The target is a cyclodeaminase/cyclohydrolase domain-containing protein from Clostridia, possibly a single domain of it.

Target sequence: MNDTAKICREISDSADMGKLALSRLIKRCRDASFCSVMADMFANYHELYNDAQEIIRELGRHDSGASPRQKKPMLIGLALNTAIDSTPSHLSEMLVQGCAMSLINIARAENECVRADAKAMCLCKRARRNEQENIQRLLKFV

Starting nanobody, numbered sequentially along the chain: QVQLQESGGGLVQAGGSLRLSCAASGSLSDFDSLGWYRQAPGKQREFVAISLGEKNIYAGSVKGRFTISRDNAKNTVYLQMNSLEPEDTAVYYCNVEKDGVDYWGQGTQVTVSA

Structure prediction before any mutation:
């Protein structure tokens, strides 16, 4: 129960942050194939977010995704970094770094939350694979 | 607080078209993103189309058939849905986002009959 909620909140927060970051980077992107990859990543994060939120709701809990405290520093950082350089090489590098951080956090949660139920563990493995695939696709643009 | 009102849903035959409208209580230019999402019976809410200033992104299942647009003077977001399929049957929700906070309408039903 506690482990199930913890792992799903990590997935929900990570996915929510991913969606927000992508919405900002897509605005700055001028390469059609790169934008297509980012749009697909957005859709995948949306699915993960919704699935995590469903499990949290089934536990009788409420969650709004990532907090403004998490989001605001990221939005400021994205604005500053993309104002200097909005090339696909730079945007993909930023995204790879974010995906790697997310992957580490998801893996840590997976290792710590050994008592999470099967549905949450399955979702966690999906979230981890999603980040690995994101990194592979993004490295083509670095 | 932001208020969103969808309209234009209904019953349509496969191959037909509908245009959804979403009236916002405030200026559309105040938001970072505007979008349409949908939820079919027994499924999760999925994104359909998102307007990010001059760029629009679409779910793969609707790309080429659906078009998001806006009229800033009327504070209204539109979704033009062409070549409708029974799989497009869902409740369609308008969404706007500001600084990472999402606002949702109550939804409008779209039903596509074979």
């Amino acid at each position: 129960m506690n482990d199930t909620a913890k792992i799903c909140r990590e997935i929900s927060d990570s996915a929510d942050m991913g969606k927000l970051a992508l919405s900002r980077l897509i605005k700055r992107c001028r390469d059609a194939s790169f934008c297509s990859v980012m749009a697909d990543m957005f859709a995948n994060y949306h699915e993960l977010y919704n699935d995590a939120q469903e499990i949290i709701r089934e536990l009788g809990r409420h969650d709004s995704g990532a907090s403004p405290r998490q989001k605001k520093p990221m939005l400021i950082g994205l604005a500053l970094n993309t104002a200097i350089d909005s090339t696909p090489s730079h945007l993909s590098e930023m995204l790879v770094q974010g995906c790697a951080m997310s992957l580490i956090n998801i893996a840590r949660a997976e290792n710590e939350c050994v008592r999470a139920d099967a549905k949450a563990m399955c979702l966690c493995k999906r979230a981890r694979r999603n980040e690995q695939e994101n990194i592979q696709r993004l490295l083509k643009f670095v | 607080q932001v208020q969103l009102q969808e309209s234009g849903g209904g019953l349509v035959q496969a191959g037909g078209s509908l245009r959804l409208s979403c009236a916002a209580s405030g200026s559309l230019s105040d938001f970072d993103s505007l979008g349409w999402y949908r939820q079919a019976p027994g499924k999760q809410r999925e994104f359909v189309a998102i307007s990010l200033g001059e760029k629009n992104i679409y779910a793969g299942s609707v790309k080429g058939r659906f078009t998001i647009s806006r009229d800033n003077a009327k504070n209204t977001v539109y979704l033009q849905m062409n070549s409708l399929e029974p799989e497009d049957t869902a409740v369609y929700y308008c969404n706007v986002e500001k600084d990472g906070v999402d606002y949702w309408g109550q939804g409008t039903q779209v039903t596509v009959s074979a």

All structures and outcomes below come from computational prediction, and none has been measured in an experiment.

## Mutant 1: I57V/D99F

With I57V/D99F, computed binding goes up relative to the starting design. In CDR2, the binder's I57 lies against target I26, A39 and F42, whereas the shorter valine keeps only F42. In CDR3, D99 merely grazes target R24 and L75, but phenylalanine settles against K72, L75 and I76. Covering this largely nonpolar patch plausibly explains the gain, although neither change is tested alone. Both are carried forward.

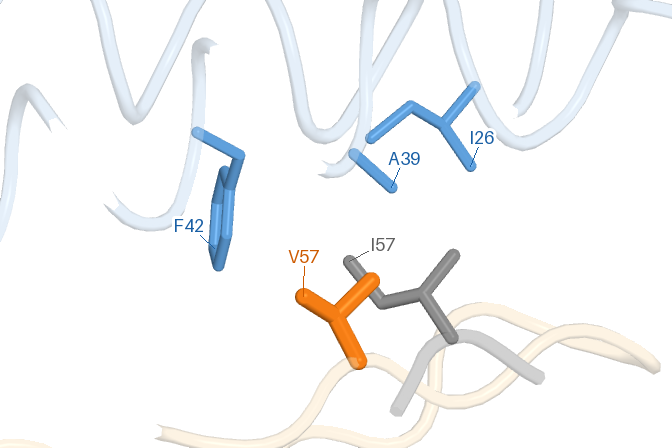
I57V beside target I26, A39 and F42, with the old side chain in gray, the new one in orange and target residues in blue. The close-ups each come from a single predicted structure, whose polar contacts are dashed; the text counts only contacts that most of the models share.

## Mutant 2: L52R

L52R is predicted to be strongly deleterious compared with the best design so far. The CDR2 leucine rests against S23, I26 and K27 on a target helix, and with arginine the complex cannot be modelled reliably. A long, positively charged side chain probably fits poorly in a snug site next to the target's lysine.

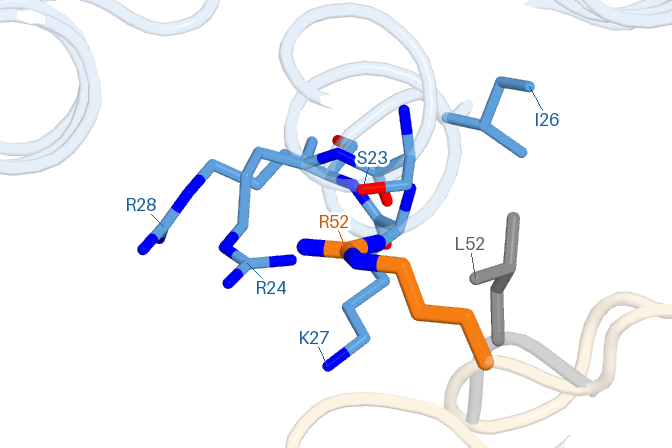
L52R laid onto the earlier design's pose, with target S23, R24, I26, K27 and R28.

## Mutant 3: G100F

Predicted affinity falls steeply with G100F. The CDR3 glycine makes only glancing contact with target L20, R24, K71 and L75, and the mutant has no dependable placement. There may be too little room for a side chain here, or the loop may need a backbone shape that glycine adopts most easily.

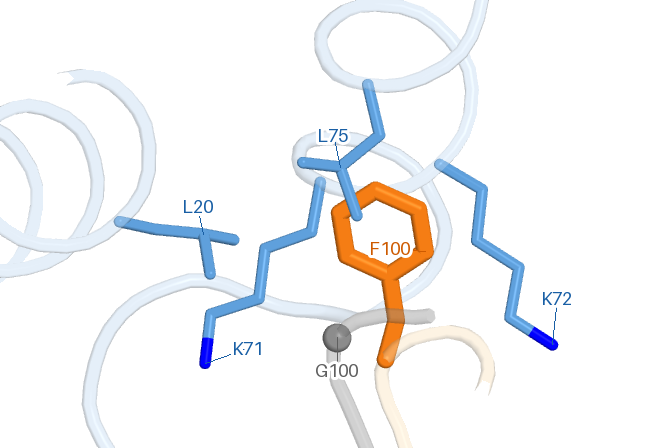
G100F laid onto the earlier design's pose, with target L20, K71, K72 and L75.

## Mutant 4: K55R/F99D

Computed binding goes down for K55R/F99D. In CDR2, K55 touches target I26 and C35 and hydrogen-bonds to the backbone of I26 and C29. Arginine preserves all of this except the bond to I26. Restoring aspartate at binder position 99 gives up the phenylalanine's contacts with target K72, L75 and I76, leaving faint ones with R24 and L75. Either loss could contribute.

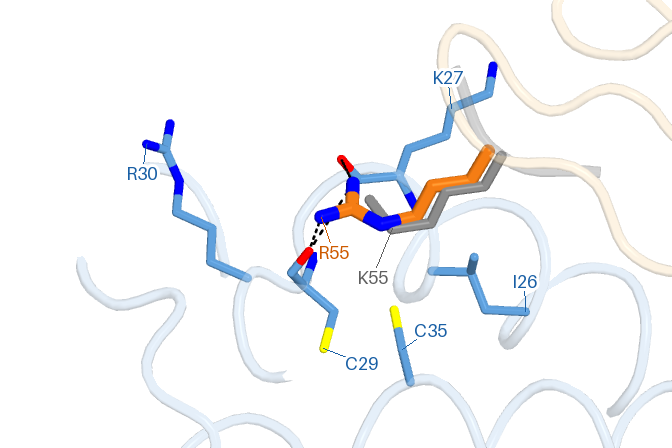
K55R with target I26, K27, C29, R30 and C35.

## Mutant 5: D32N/E97D

D32N/E97D brings a large fall in predicted affinity. The binder's D32 in CDR1 and E97 in CDR3 both form salt bridges with target R24, and the backbone of D32 also hydrogen-bonds to target K27. Asparagine removes one charge, while aspartate shortens the reach of the other. No reliable arrangement emerges, which suggests that these conservative changes together disrupt an anchor on R24.

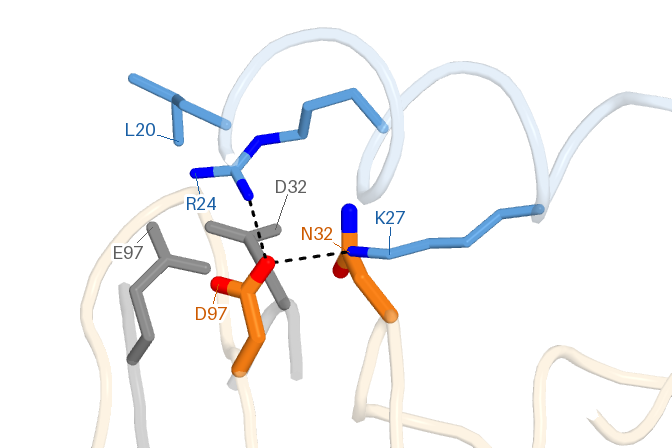
D32N/E97D with target L20, R24 and K27.

## Mutant 6: V101D

V101D is predicted to be neutral. The CDR3 valine only brushes target K72, whereas aspartate forms a salt bridge with it. Elsewhere, the backbones of binder F47 and F99 gain hydrogen bonds to target H46 and K72, respectively, and binder V57 reaches target A39. The added contacts do not explain the flat outcome, and the change is not adopted here.

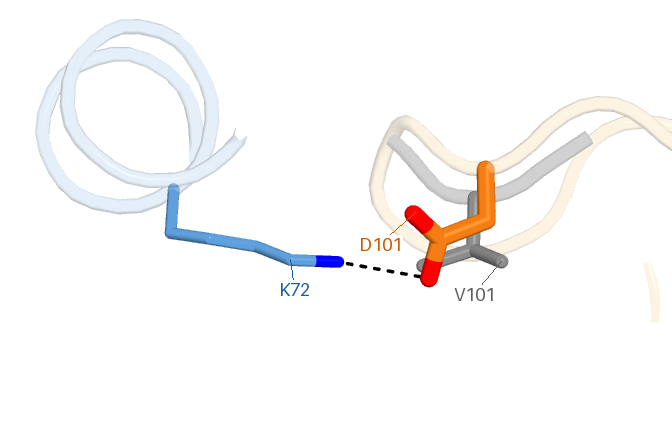
V101D with target K72.

## Mutant 7: L52P

Computed binding drops sharply with L52P, and the nanobody's position on the target becomes uncertain. Proline is nonpolar, but it is unlikely to reproduce leucine's reach to target S23, I26 and K27. Its ring also constrains the backbone and may distort CDR2.

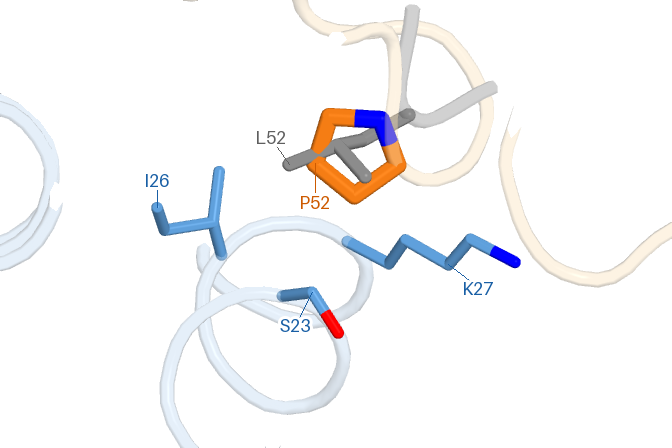
L52P laid onto the earlier design's pose, with target S23, I26 and K27.

## Mutant 8: L52W/V57I

The pair L52W/V57I is predicted to be highly deleterious. No trustworthy interface remains to replace the contacts of L52 with target S23, I26 and K27, or of V57 with target F42. Isoleucine at binder position 57 is accommodated in the starting design, so the bulky tryptophan is the likelier cause, though this mutant does not isolate it.

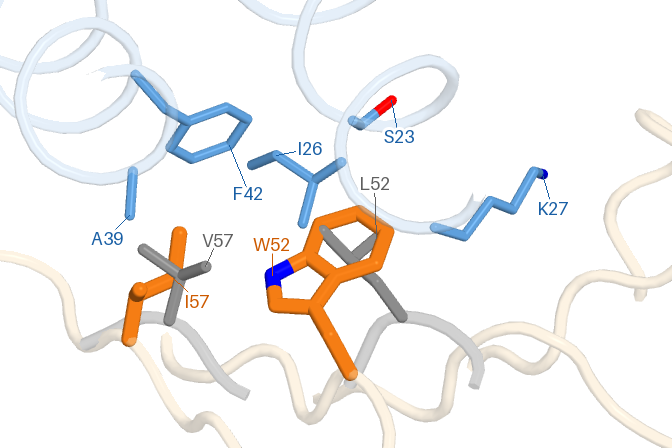
L52W/V57I with target S23, I26, K27, A39 and F42.

## Mutant 9: D32G/K55I

For D32G/K55I, predicted affinity falls far below that of the best design so far. Glycine cannot form the salt bridge from D32 to target R24, and isoleucine lacks the amino group with which K55 can bond to the backbone of target I26 and C29. The modelled complex is unreliable, and the two losses cannot be separated.

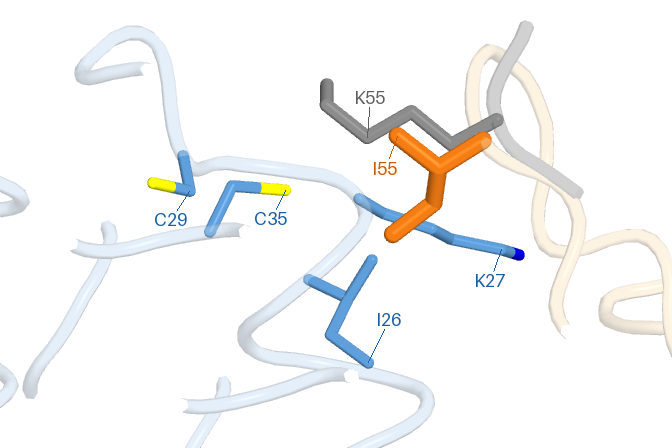
K55I laid onto the earlier design's pose, with target I26, K27, C29 and C35.

## Mutant 10: S33G

S33G is predicted to be beneficial. Neither serine nor glycine at this CDR1 position touches the target consistently, although binder V57 gains a contact with target A39. The effect is presumably indirect, perhaps through greater backbone freedom next to the binder's D32. This mutant becomes the best design so far.

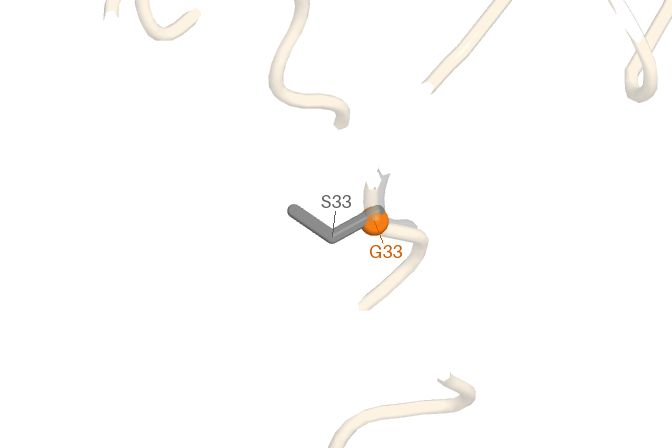
S33G, with no target residue close enough to be drawn.

## Mutant 11: V57W

Predicted affinity falls markedly with V57W. In the best design so far, the valine nestles against target I26, A39 and F42, while the tryptophan mutant finds no convincing placement. Since both valine and isoleucine fit this hydrophobic site, the likely problem is the size of the indole ring.

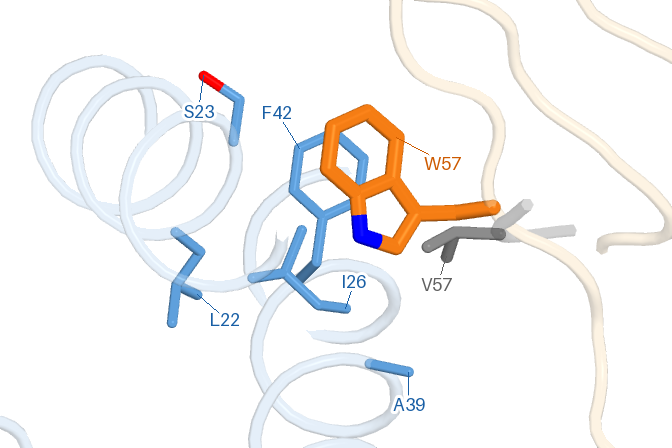
V57W with target L22, S23, I26, A39 and F42.

## Mutant 12: L52Y

With L52Y, computed binding goes down a long way, and the docking is again uncertain. Tyrosine replaces the leucine lying against target S23, I26 and K27 with a longer, rigid aromatic group. Taken with the arginine, proline and tryptophan mutants, this suggests a site that selects for leucine's shape as well as its nonpolar character.

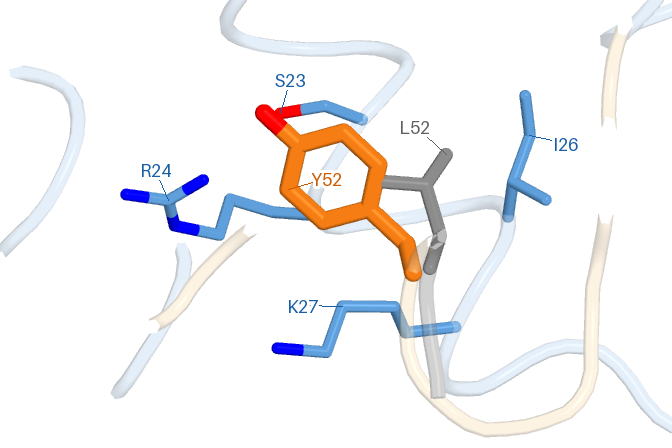
L52Y laid onto the earlier design's pose, with target S23, R24, I26 and K27.

## Mutant 13: D32S/G53A

D32S/G53A lowers predicted affinity greatly. Serine lacks the charge that pairs D32 with target R24. Alanine adds a methyl group in CDR2 where G53 just skims target K27, which could crowd the interface or strain the turn. With no dependable model of the complex, either change may be responsible.

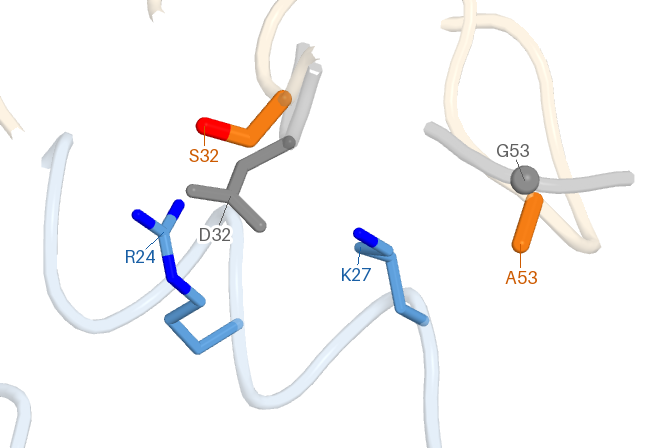
D32S/G53A laid onto the earlier design's pose, with target R24 and K27.

## Mutant 14: L34V/V101D

Computed binding goes up with L34V/V101D. Binder position 34, in CDR1, has no persistent target contact as leucine or valine. V101 has none either, but D101 forms a salt bridge with target K72. The backbones of binder G42 and F99 also gain hydrogen bonds to target R57 and K72, respectively. V101D alone is predicted to be neutral before G33 is introduced, so the gain may come from V34 or from the combination of residues. Both changes are carried forward.

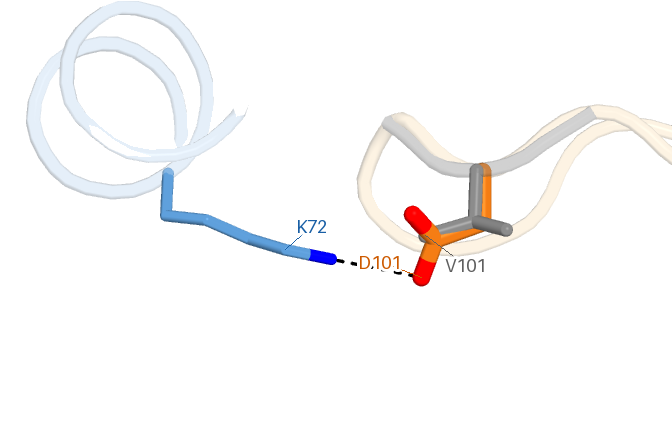
V101D with target K72.

## Mutant 15: G100D

G100D is predicted to be severely deleterious. Where glycine lightly touches target L20, R24, K71 and L75, aspartate makes no lasting contact, despite the nearby positive charges. The nanobody shifts: its F99 loses both the side-chain contact and the backbone hydrogen bond with target K72, and its K55 loses the bond to the backbone of target I26. As with phenylalanine, adding a side chain here seems to disturb the fit of CDR3.

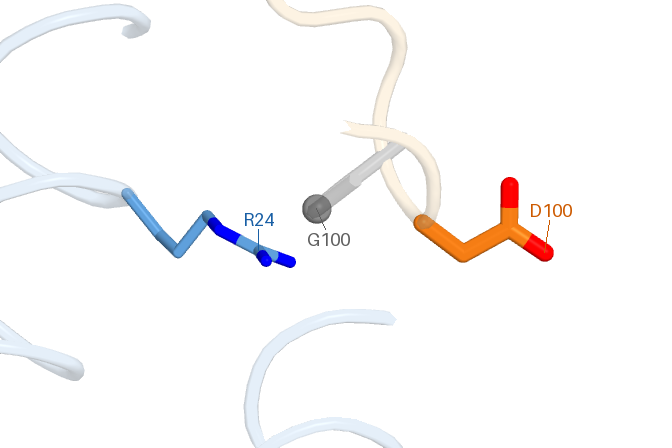
G100D with target R24, showing the old binder laid onto the new pose.

## Mutant 16: D32Y

Predicted affinity falls with D32Y. Tyrosine still lies against target R24, but the salt bridge and the backbone hydrogen bond to target K27 disappear. Hydrogen bonds from binder Q44 to target R57 and from binder K55 to the backbone of target I26 are also lost. This single change supports a preference for aspartate, as nonpolar contact with R24 apparently cannot replace the charge pairing.

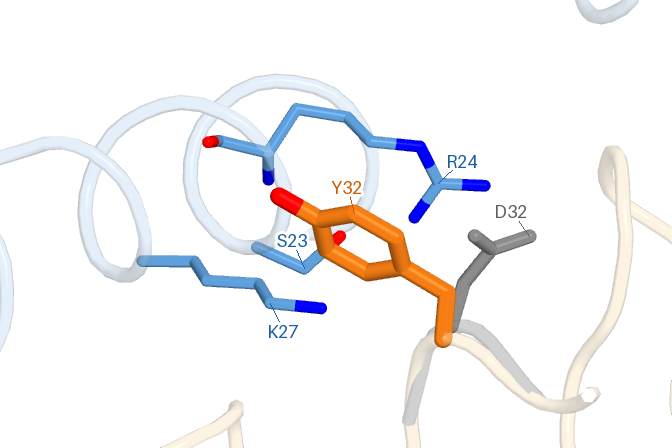
D32Y with target S23, R24 and K27.

## What the predictions favor

The best design overall is mutant 14, which carries S33G/L34V/I57V/D99F/V101D. Its interface is modelled with confidence, and its computed binding is far stronger than that of the starting design.

Final sequence: QVQLQESGGGLVQAGGSLRLSCAASGSLSDFDGVGWYRQAPGKQREFVAISLGEKNVYAGSVKGRFTISRDNAKNTVYLQMNSLEPEDTAVYYCNVEKFGDDYWGQGTQVTVSA

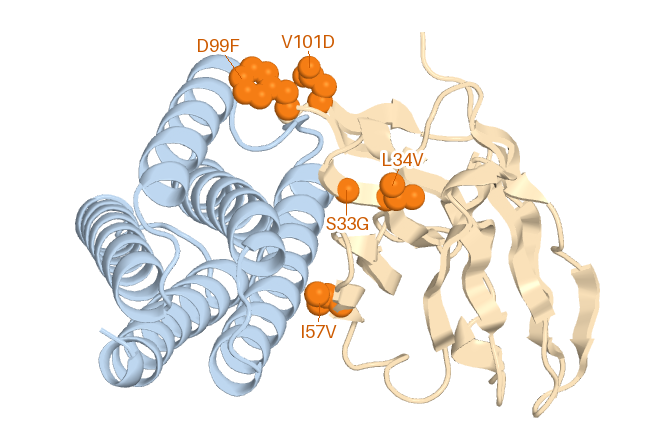
The whole final complex, with the target in pale blue, the binder in pale orange and side chains that differ from the start as orange spheres.

The predictions favor acidic side chains around target R24, supplied by the binder's D32 and E97. In CDR2, they favor leucine at 52 against target S23, I26 and K27, a compact aliphatic residue at 57 against A39 and F42, and lysine at 55 to bond with the target backbone. In CDR3, the best design covers target K72, L75 and I76 with F99 and pairs K72 with D101, although neither change is shown to help alone. Glycine is favored at binder position 33, apparently indirectly, and at 100.

The framework completes the modelled interface, though none of these positions is varied. The binder's Y37, F47 and I50 provide aromatic and aliphatic cover for target F42 and H46, while its G42 and Q44 make polar contacts in the region of target Q53, E54 and R57.

The predictions argue against removing the charge at binder position 32, placing arginine, proline or an aromatic residue at 52, enlarging 57 to tryptophan, or adding a bulky or acidic side chain at 100.